Q: The target is a PITH domain-containing protein from Agaricomycetes.

Target sequence: MDDSDVSWTPARISPPKPSDQRDQKSVLEHLDLQQLTCLNEDEEHTFKSIVSNRAKNTSGGTYLLSDVDEQLLLNITFNQTVRIRSIAIQASSLAQAPRKIKLLINRPTIGFDDFSDGEFTQEFELTEDQVQEGKRVPLRYVRFQAVNALHIFVESNHGGEDQTRIDAIDVYGTAVIGTRDLSGLKKADDE

Starting minibinder: MSEEAAVKFFSPYVEKFIKEVKEEEPNAKFEYEIQVLETEEFEDESLMALHLKVNTSSGNIYNLVGIIKEVDGKLSLESLRPYIQYEPQ

Predicted complex (target, then binder):
């Protein structure tokens, strides 16, 4: 009498959605600022300071700067799953502007050593034009369909400078409706 | 790769997931839908992201994304992840 008979509608396959620009809104509004971290940031020029409004920085006096060398690891956590189509990274000093970028997603813990072994969600070099004008850089969208954490490793800068500077960063895509998951709610009941 | 091949490859993962949901909701009825979210072609490989949505008669909704890779005609699962969200405000 137990039925392996899950009562269900037969599987349906919907047509692929066209690839277009409609899914390119800033998802910074979904940042979890409490979990946002950046390794090797200067204490006076932090990553949080250029995204503190959950929007890209437009202040000329605020920027992120690396501390002991040119490398940065930006750890962006979202409070819901997002799909990411493109990113933009802007720096007012070309010599200090990021060049080589490596991306990973959805790592609960991460450090510089995770970028030494060569498996990345994507890697690319920012052109001078992209970083000076803050142009959108397309990502391999198929790989960024379910992102709760984005890890951006800045490996080098354009001028060979000892420090790397970022004046603004933005992440474009869309947020999605999450799956039923009650683990966080269990901790928050009766508060 | 074709949608039919990708969905056929994905079917065992769908069946496993539904069995797990049935263990939590043994009297529920289930409906599911698979949608192609995005495809990508490279010289020697292709990728397809499939979205599985499962509705239960108890009102629960489950969303998963599987990314399927094809190399030399062989399919593999690159990732399988749920969509996660705290209650929208």
């Amino acid at each position: 009498m137990d039925d392996s008979d899950v009562s269900w509608t037969p599987a349906r396959i919907s047509p692929p959605k066209p690839s277009d620009q409609r899914d390119q809104k800033s998802v910074l509004e979904h940042l979890d600022l409490q979990q946002l971290t950046c390794l090797n940031e200067d204490e006076e020029h932090t990553f949080k300071s250029i995204v503190s409004n959950r929007a890209k920085n437009t202040s000329g006096g605020t920027y992120l700067l690396s501390d002991v060398d040119e490398q940065l690891l930006l750890n962006i956590t979202f409070n819901q799953t997002v799909r990411i189509r493109s990113i933009a990274i802007q720096a007012s000093s070309l010599a200090q502007a990021p060049r080589k970028i490596k991306l990973l997603i959805n790592r609960p813990t991460i450090g510089f050593d995770d970028f030494s072994d060569g498996e990345f969600t994507q890697e690319f070099e920012l052109t001078e034009d992209q970083v000076q004008e803050g142009k959108r850089v397309p990502l391999r969208y198929v790989r960024f369909q379910a992102v709760n954490a984005l890890h951006i490793f800045v490996e080098s800068n354009h001028g060979g400078e000892d420090q790397t500077r970022i004046d603004a960063i933005d992440v474009y895509g869309t947020a999605v409706i999450g799956t039923r998951d009650l683990s966080g709610l269990k901790k928050a009941d009766d508060e | 790769m074709s949608e039919e091949a990708a969905v056929k490859f994905f079917s065992p993962y769908v069946e496993k997931f539904i069995k797990e949901v049935k263990e939590e909701e043994p009297n529920a009825k289930f409906e599911y839908e698979i949608q192609v979210l995005e495809t990508e072609e490279f010289e020697d490989e292709s990728l397809m992201a499939l979205h599985l949505k499962v509705n239960t008669s108890s009102g629960n909704i489950y969303n998963l994304v599987g990314i399927i890779k094809e190399v030399d005609g062989k399919l593999s699962l690159e990732s399988l992840r749920p969509y996660i969200q705290y209650e929208p405000q």

A: Every structure and outcome here is computed, and none has been confirmed by experiment.

Q: Do Glu33 to Arg and Ile34 to Phe, in the binder's first strand, help, hurt or do neither?

A: They are predicted to hurt. Ile34 makes backbone hydrogen bonds with target Arg12 and Ser14, whereas Phe34 only grazes target Ala11. Position 33 stays marginal. Losing that backbone pairing probably matters, and the starting design remains the parent sequence.

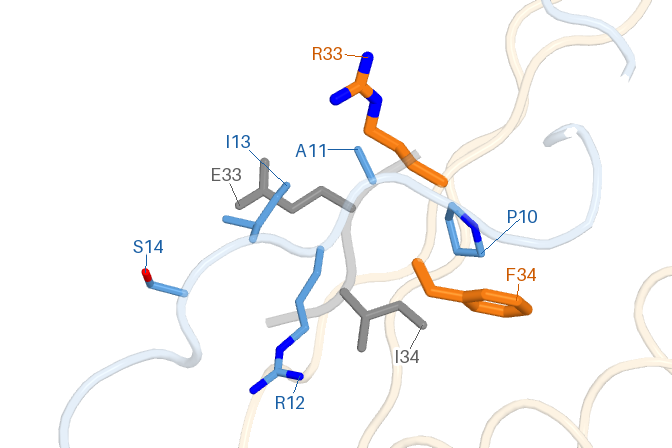
Glu33 to Arg and Ile34 to Phe near target Arg12 and Ser14, with old side chains gray, new ones orange and target residues blue. Only one of the repeated predictions is pictured each time, with dashes for its possible hydrogen bonds; some don't hold up in repeat predictions, and the text doesn't count them.

Q: Is a variant with Gln35 to Glu and Arg81 to Asn likely to gain or lose affinity?

A: It is predicted to gain a great deal. Position 35 still rests against target Ser14. In the fourth strand, Arg81 packs on target Asn106 and Ala146, while the shorter Asn81 hydrogen-bonds to Asn106. Binder Pro82 adds a backbone bond to target Asn148. A closer polar fit may explain the gain, though neither mutation is tested alone. Both enter the parent sequence.

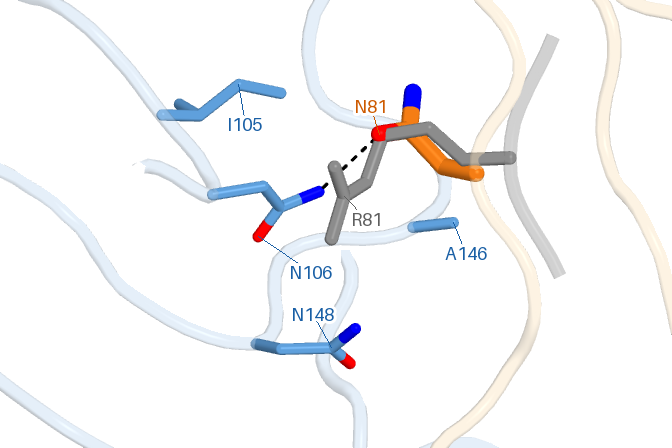
Arg81 to Asn beside target Asn106, Ala146 and Asn148.

Q: In short, what is the expected effect of Glu15 to Tyr, Val36 to His and Glu38 to Arg?

A: Binding is expected to weaken. Arg38 still packs on target Tyr141 and Val142, but loses Gln145 and nears the target's Arg85, which may repel it. His36 loses target Pro15, and helical position 15 trades target Trp8 for Met1. The parent sequence stands.

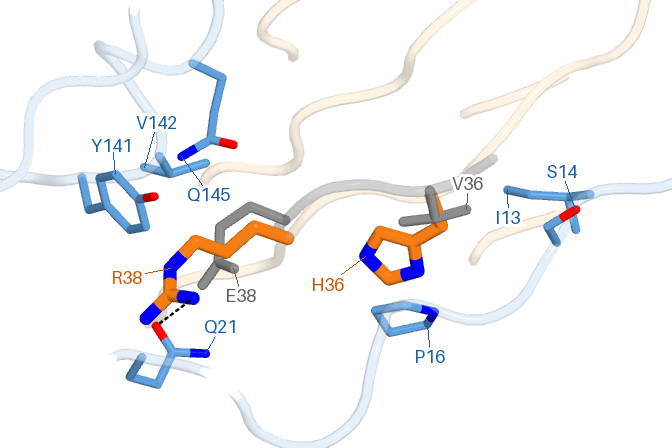
Glu38 to Arg and Val36 to His near target Pro16, Tyr141 and Val142.

Q: Are Glu20 to Leu, Lys22 to Ser and Ile84 to Thr a gain, a loss or neutral?

A: Neutral, as modelled. Thr84 gives up packing on target Gln80 but hydrogen-bonds to Asn148, plausibly an even trade. In the binder's helix, Ser22 loses a bond to target Asp3, and Leu20 hardly reaches the target. None is kept.

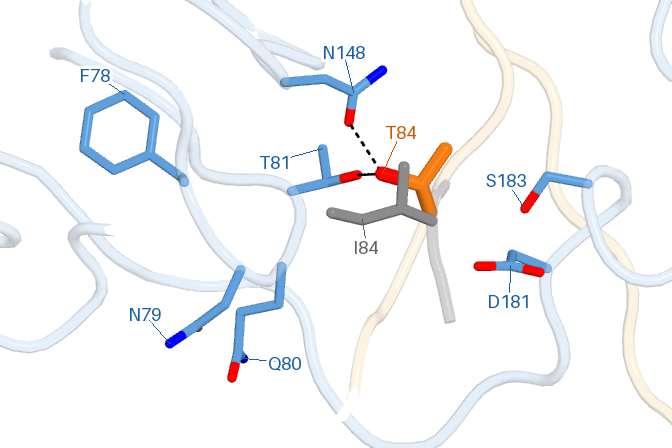
Ile84 to Thr among target Gln80, Thr81 and Asn148.

Q: How do you rate Glu20 to Asp, Glu40 to Gln and Tyr86 to Glu?

A: They are predicted to hurt badly and are dropped. Glu40, in the first strand, forms a salt bridge with target Arg140. Uncharged Gln40 bonds to the backbone of target Tyr141 and Val142 instead, perhaps a poor substitute. Positions 20 and 86 make little contact either way.

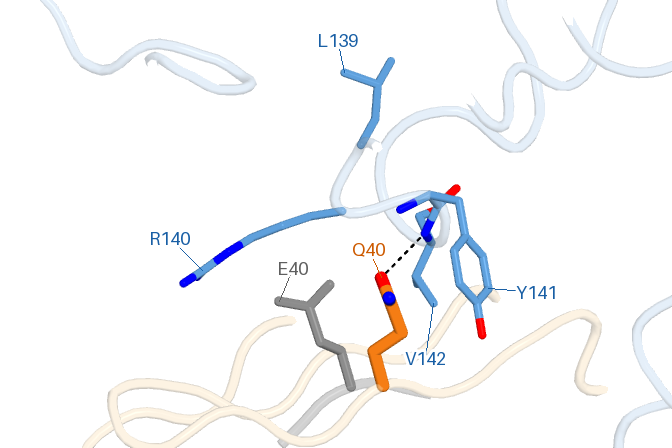
Glu40 to Gln beside target Arg140, Tyr141 and Val142.

Q: Would Tyr32 to Ile, Phe42 to Tyr and Tyr86 to Phe raise or lower affinity?

A: Predicted affinity holds, so the parent sequence stays. Ile32 loses tyrosine's hydrogen bonds to the target backbone but still packs on Trp8, suggesting that nonpolar contact may suffice there. Position 42 stays against target Arg140, and Phe86 settles on target Gln80.

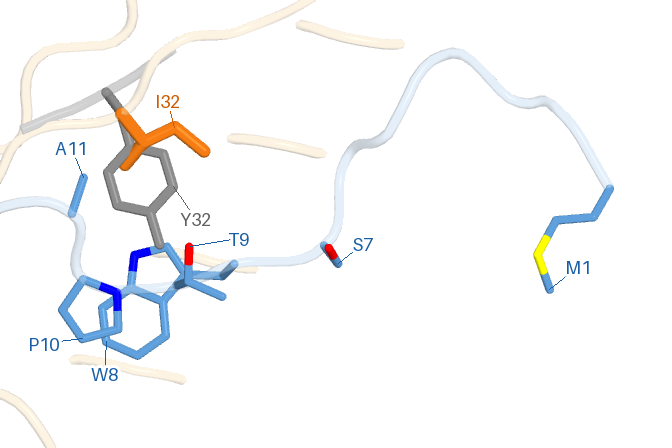
Tyr32 to Ile near target Trp8, Thr9 and Pro10.

Q: What should I expect from Glu38 to Ile and Asn60 to Glu?

A: Weaker predicted binding, so neither is kept. Glu60, in the third strand, turns packing against target Arg180 into a salt bridge. However, Ile38 loses target Tyr141, and the binder shifts, breaking Glu40's bridge to target Arg140 and Ile67's contact with target Arg143. Those losses seem to outweigh the new charge pair.

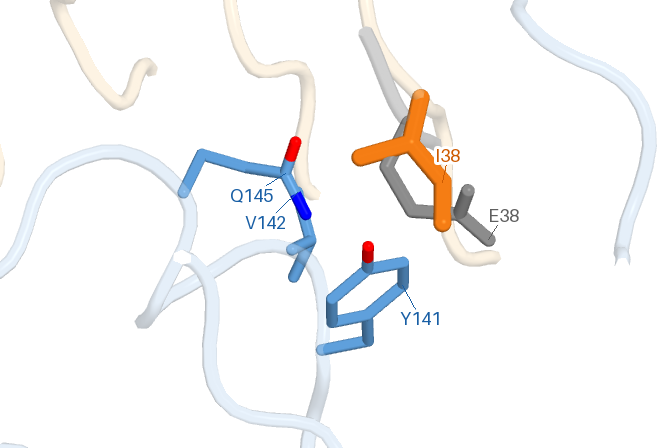
Glu38 to Ile beside target Tyr141, Val142 and Gln145.

Q: How would you label Phe30 to Ile, Leu37 to Phe and Gln85 to Ser?

A: A large predicted loss, and they are discarded. Phe37 touches target Arg83 and Gln145 just as leucine does, Ser85 moves from target Arg180 to Thr179, and Ile30 loses a faint contact. The bulkier ring may displace the binder, which loses contacts with target Trp8 and Arg143, but the cause is uncertain.

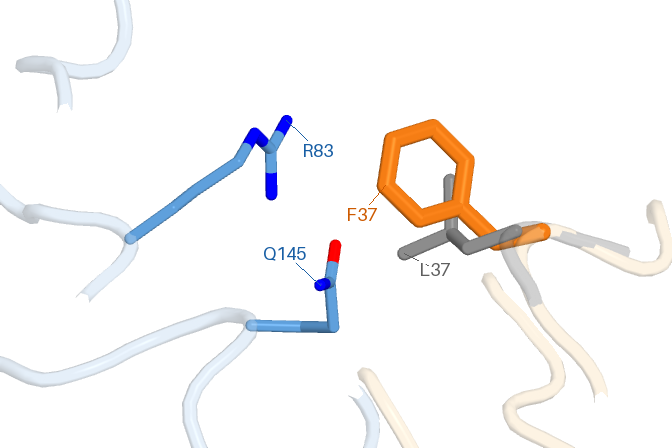
Leu37 to Phe near target Arg83 and Gln145, with the old binder laid onto the new pose.

Q: Do Glu15 to Tyr and Tyr83 to Leu help or hurt?

A: They hurt in the prediction and are left out. Binder Tyr83, in the fourth strand, packs on target Thr81, Ala146 and Val176 and hydrogen-bonds to the target's Arg83. Leucine, shorter and without a hydroxyl, keeps only Thr81 and Ala146. Tyr15 again leaves target Trp8, so either mutation could be responsible.

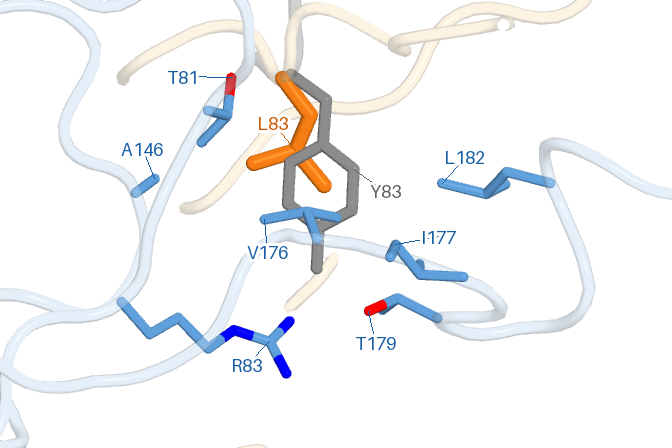
Tyr83 to Leu among target Thr81, Arg83, Ala146 and Val176.

Q: Is affinity likely to rise or fall with Glu20 to Tyr, Phe30 to Tyr and Leu47 to Phe?

A: It is expected to fall. The tyrosines reach target Leu185 and Val6, and Phe47, in the second strand, adds target Arg140 to leucine's Val142 and Arg143. Yet binder Ile67 loses target Arg143, and Pro82 its bond to target Asn148. The added bulk may unseat the binder. The parent sequence is unchanged.

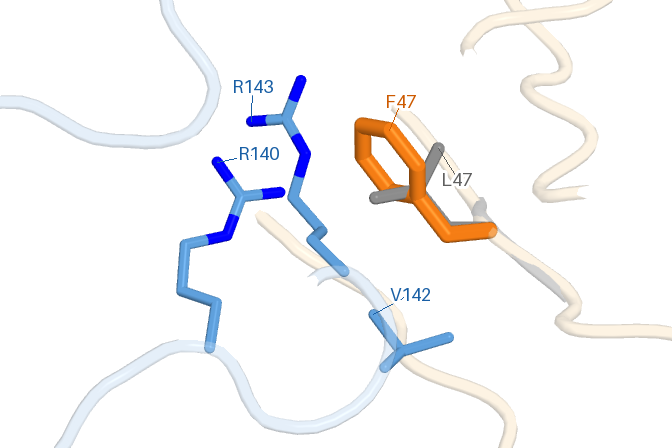
Leu47 to Phe against target Arg140, Val142 and Arg143.

Q: Briefly, what do Lys22 to Leu, Glu40 to Asp and Asn63 to Arg do?

A: They diminish predicted binding and are not adopted. Asp40 preserves the salt bridge to target Arg140, and Arg63 gains a hydrogen bond to target Thr179. Leu22 loses the bond to target Asp3, and binder Glu38 slips off target Gln145. These contacts do not clearly explain the decline.

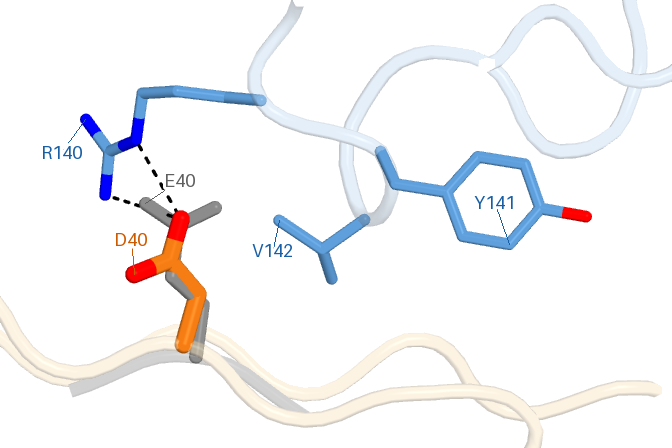
Glu40 to Asp near target Arg140 and Val142.

Q: Gain, loss or neutral for Lys29 to Met and Ile84 to Thr?

A: Computed as neutral, and neither is retained. Loop position 29 has no lasting target contact either way. Thr84 again exchanges target Gln80 for a hydrogen bond to Asn148, so this position appears to tolerate both side chains.

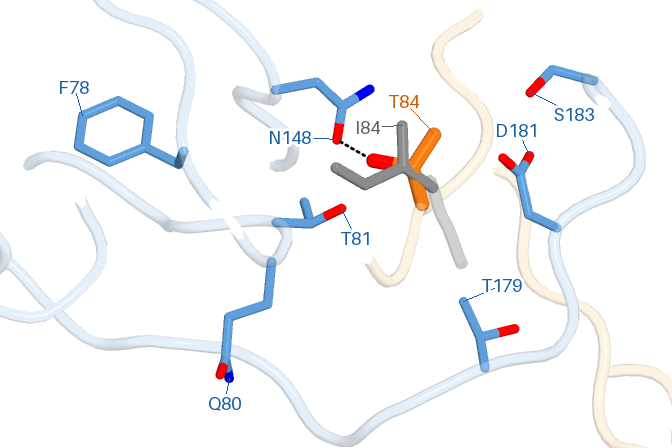
Ile84 to Thr near target Gln80, Asn148 and Asp181.

Q: What is your rating of Glu20 to Arg, Val36 to Arg and Glu38 to Lys?

A: They are predicted to hurt greatly and are dropped. Arg36 loses valine's backbone bond to target Ser14 and its packing on Pro15 and Pro16. Lys38 loses target Gln145, while Arg20 reaches target Leu185. Added positive charge probably suits this arginine-rich surface poorly.

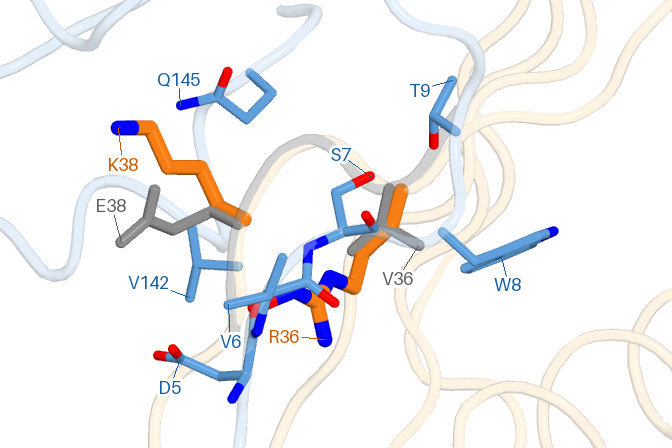
Val36 to Arg and Glu38 to Lys with target Trp8, Val142 and Gln145, the old binder laid onto the new pose.

Q: Does affinity gain or lose from Phe30 to Leu, Val36 to Ala and Asn63 to Gly?

A: It is predicted to gain, and this variant becomes the parent sequence. Position 30 goes from brushing target Asp5 to a backbone bond with Ser7. Ala36 loses the bond to target Ser14 and only skims Pro16, while position 63 remains out of contact. The benefit may come from the shifted pose, which brings binder Ile61 and Tyr83 onto target Ile177.

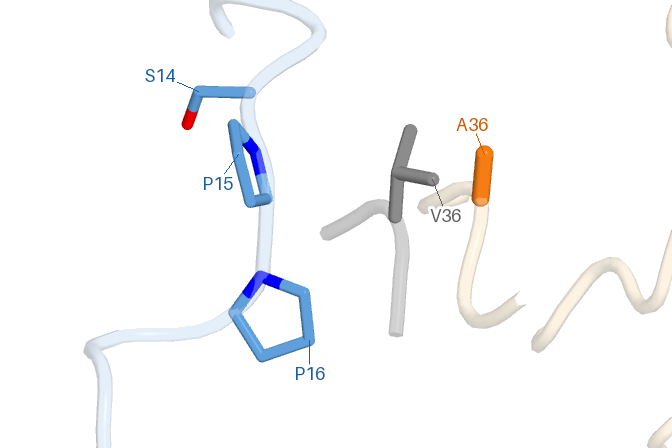
Val36 to Ala beside target Ser14, Pro15 and Pro16.

Q: What effect is expected from Thr39 to Trp and Ala49 to Tyr?

A: Much weaker predicted binding, so both are discarded. Tyr49, in the second strand, presses on target Val142 and Gln145, which alanine scarcely reaches, and Trp39 loses threonine's faint contact. Binder Leu37 comes off target Arg83 and Gln145, suggesting there is too little room for these rings.

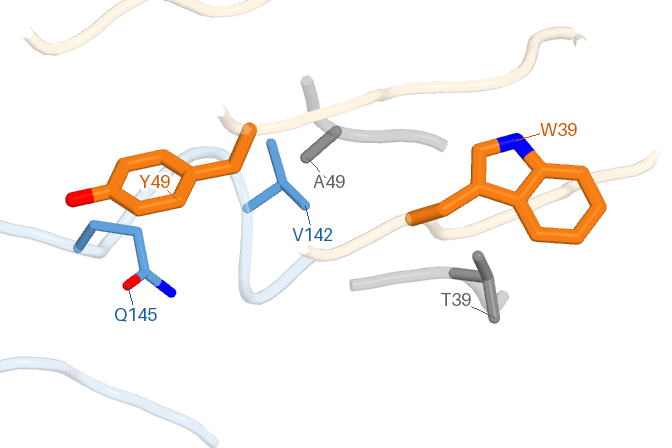
Ala49 to Tyr and Thr39 to Trp near target Val142 and Gln145.

Q: Which label fits Val14 to Ala, Ala36 to Val and Glu40 to Asp?

A: A predicted gain, and all are kept. Restored Val36 packs on target Pro16 again, and Asp40 holds the bridge to target Arg140. Helical position 14 makes no steady contact, but binder Ile34 and Leu52 now pack on target Trp8, and Glu45 bridges to target Arg143. Asp40 also appears in a losing variant, so it earns no individual credit.

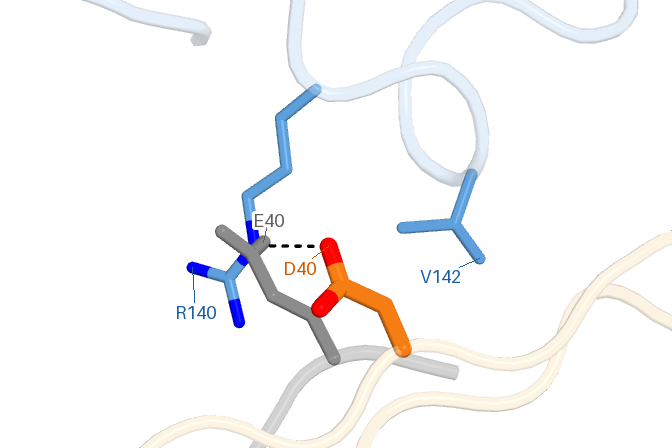
Glu40 to Asp against target Arg140 and Val142.

Q: Which design is best overall?

A: This last variant, with a confidently modelled interface and far better predicted binding than the start. It carries Val14 to Ala, Phe30 to Leu, Gln35 to Glu, Glu40 to Asp, Asn63 to Gly and Arg81 to Asn.

Final sequence: MSEEAAVKFFSPYAEKFIKEVKEEEPNAKLEYEIEVLETDEFEDESLMALHLKVNTSSGNIYGLVGIIKEVDGKLSLESLNPYIQYEPQ

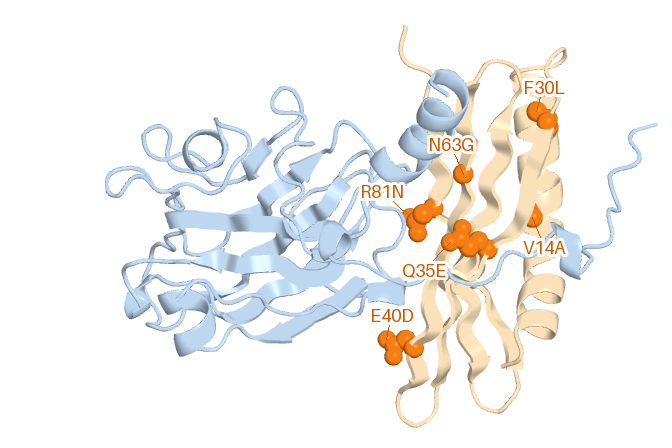
The final complex, with the target pale blue, the binder pale orange and side chains that differ from the start as orange spheres.

Q: What does this target want from a binder?

A: The predictions favor acidic residues at binder positions 40, 45 and 78, facing target Arg140 and Arg143, with Glu38 against target Tyr141 and Val142. Medium-sized nonpolar side chains suit the packing nearby: Leu37 on target Arg83 and Gln145, Leu47 on Val142 and Ile67 on Arg143.

They also favor Ile34 pairing with the target backbone at Arg12 and Ser14, Val36 on target Pro16, and nonpolar cover for target Trp8. In the binder's fourth strand, Asn81 bonds to target Asn106, and Tyr83 spans target Thr81, Val176 and Ile177.

They disfavor positive charge at binder positions 36 and 38, losing the charge at 40, and aromatic rings at 34, 37, 39, 47 and 49. Each of these is seen only alongside other mutations, so its separate effect remains an inference.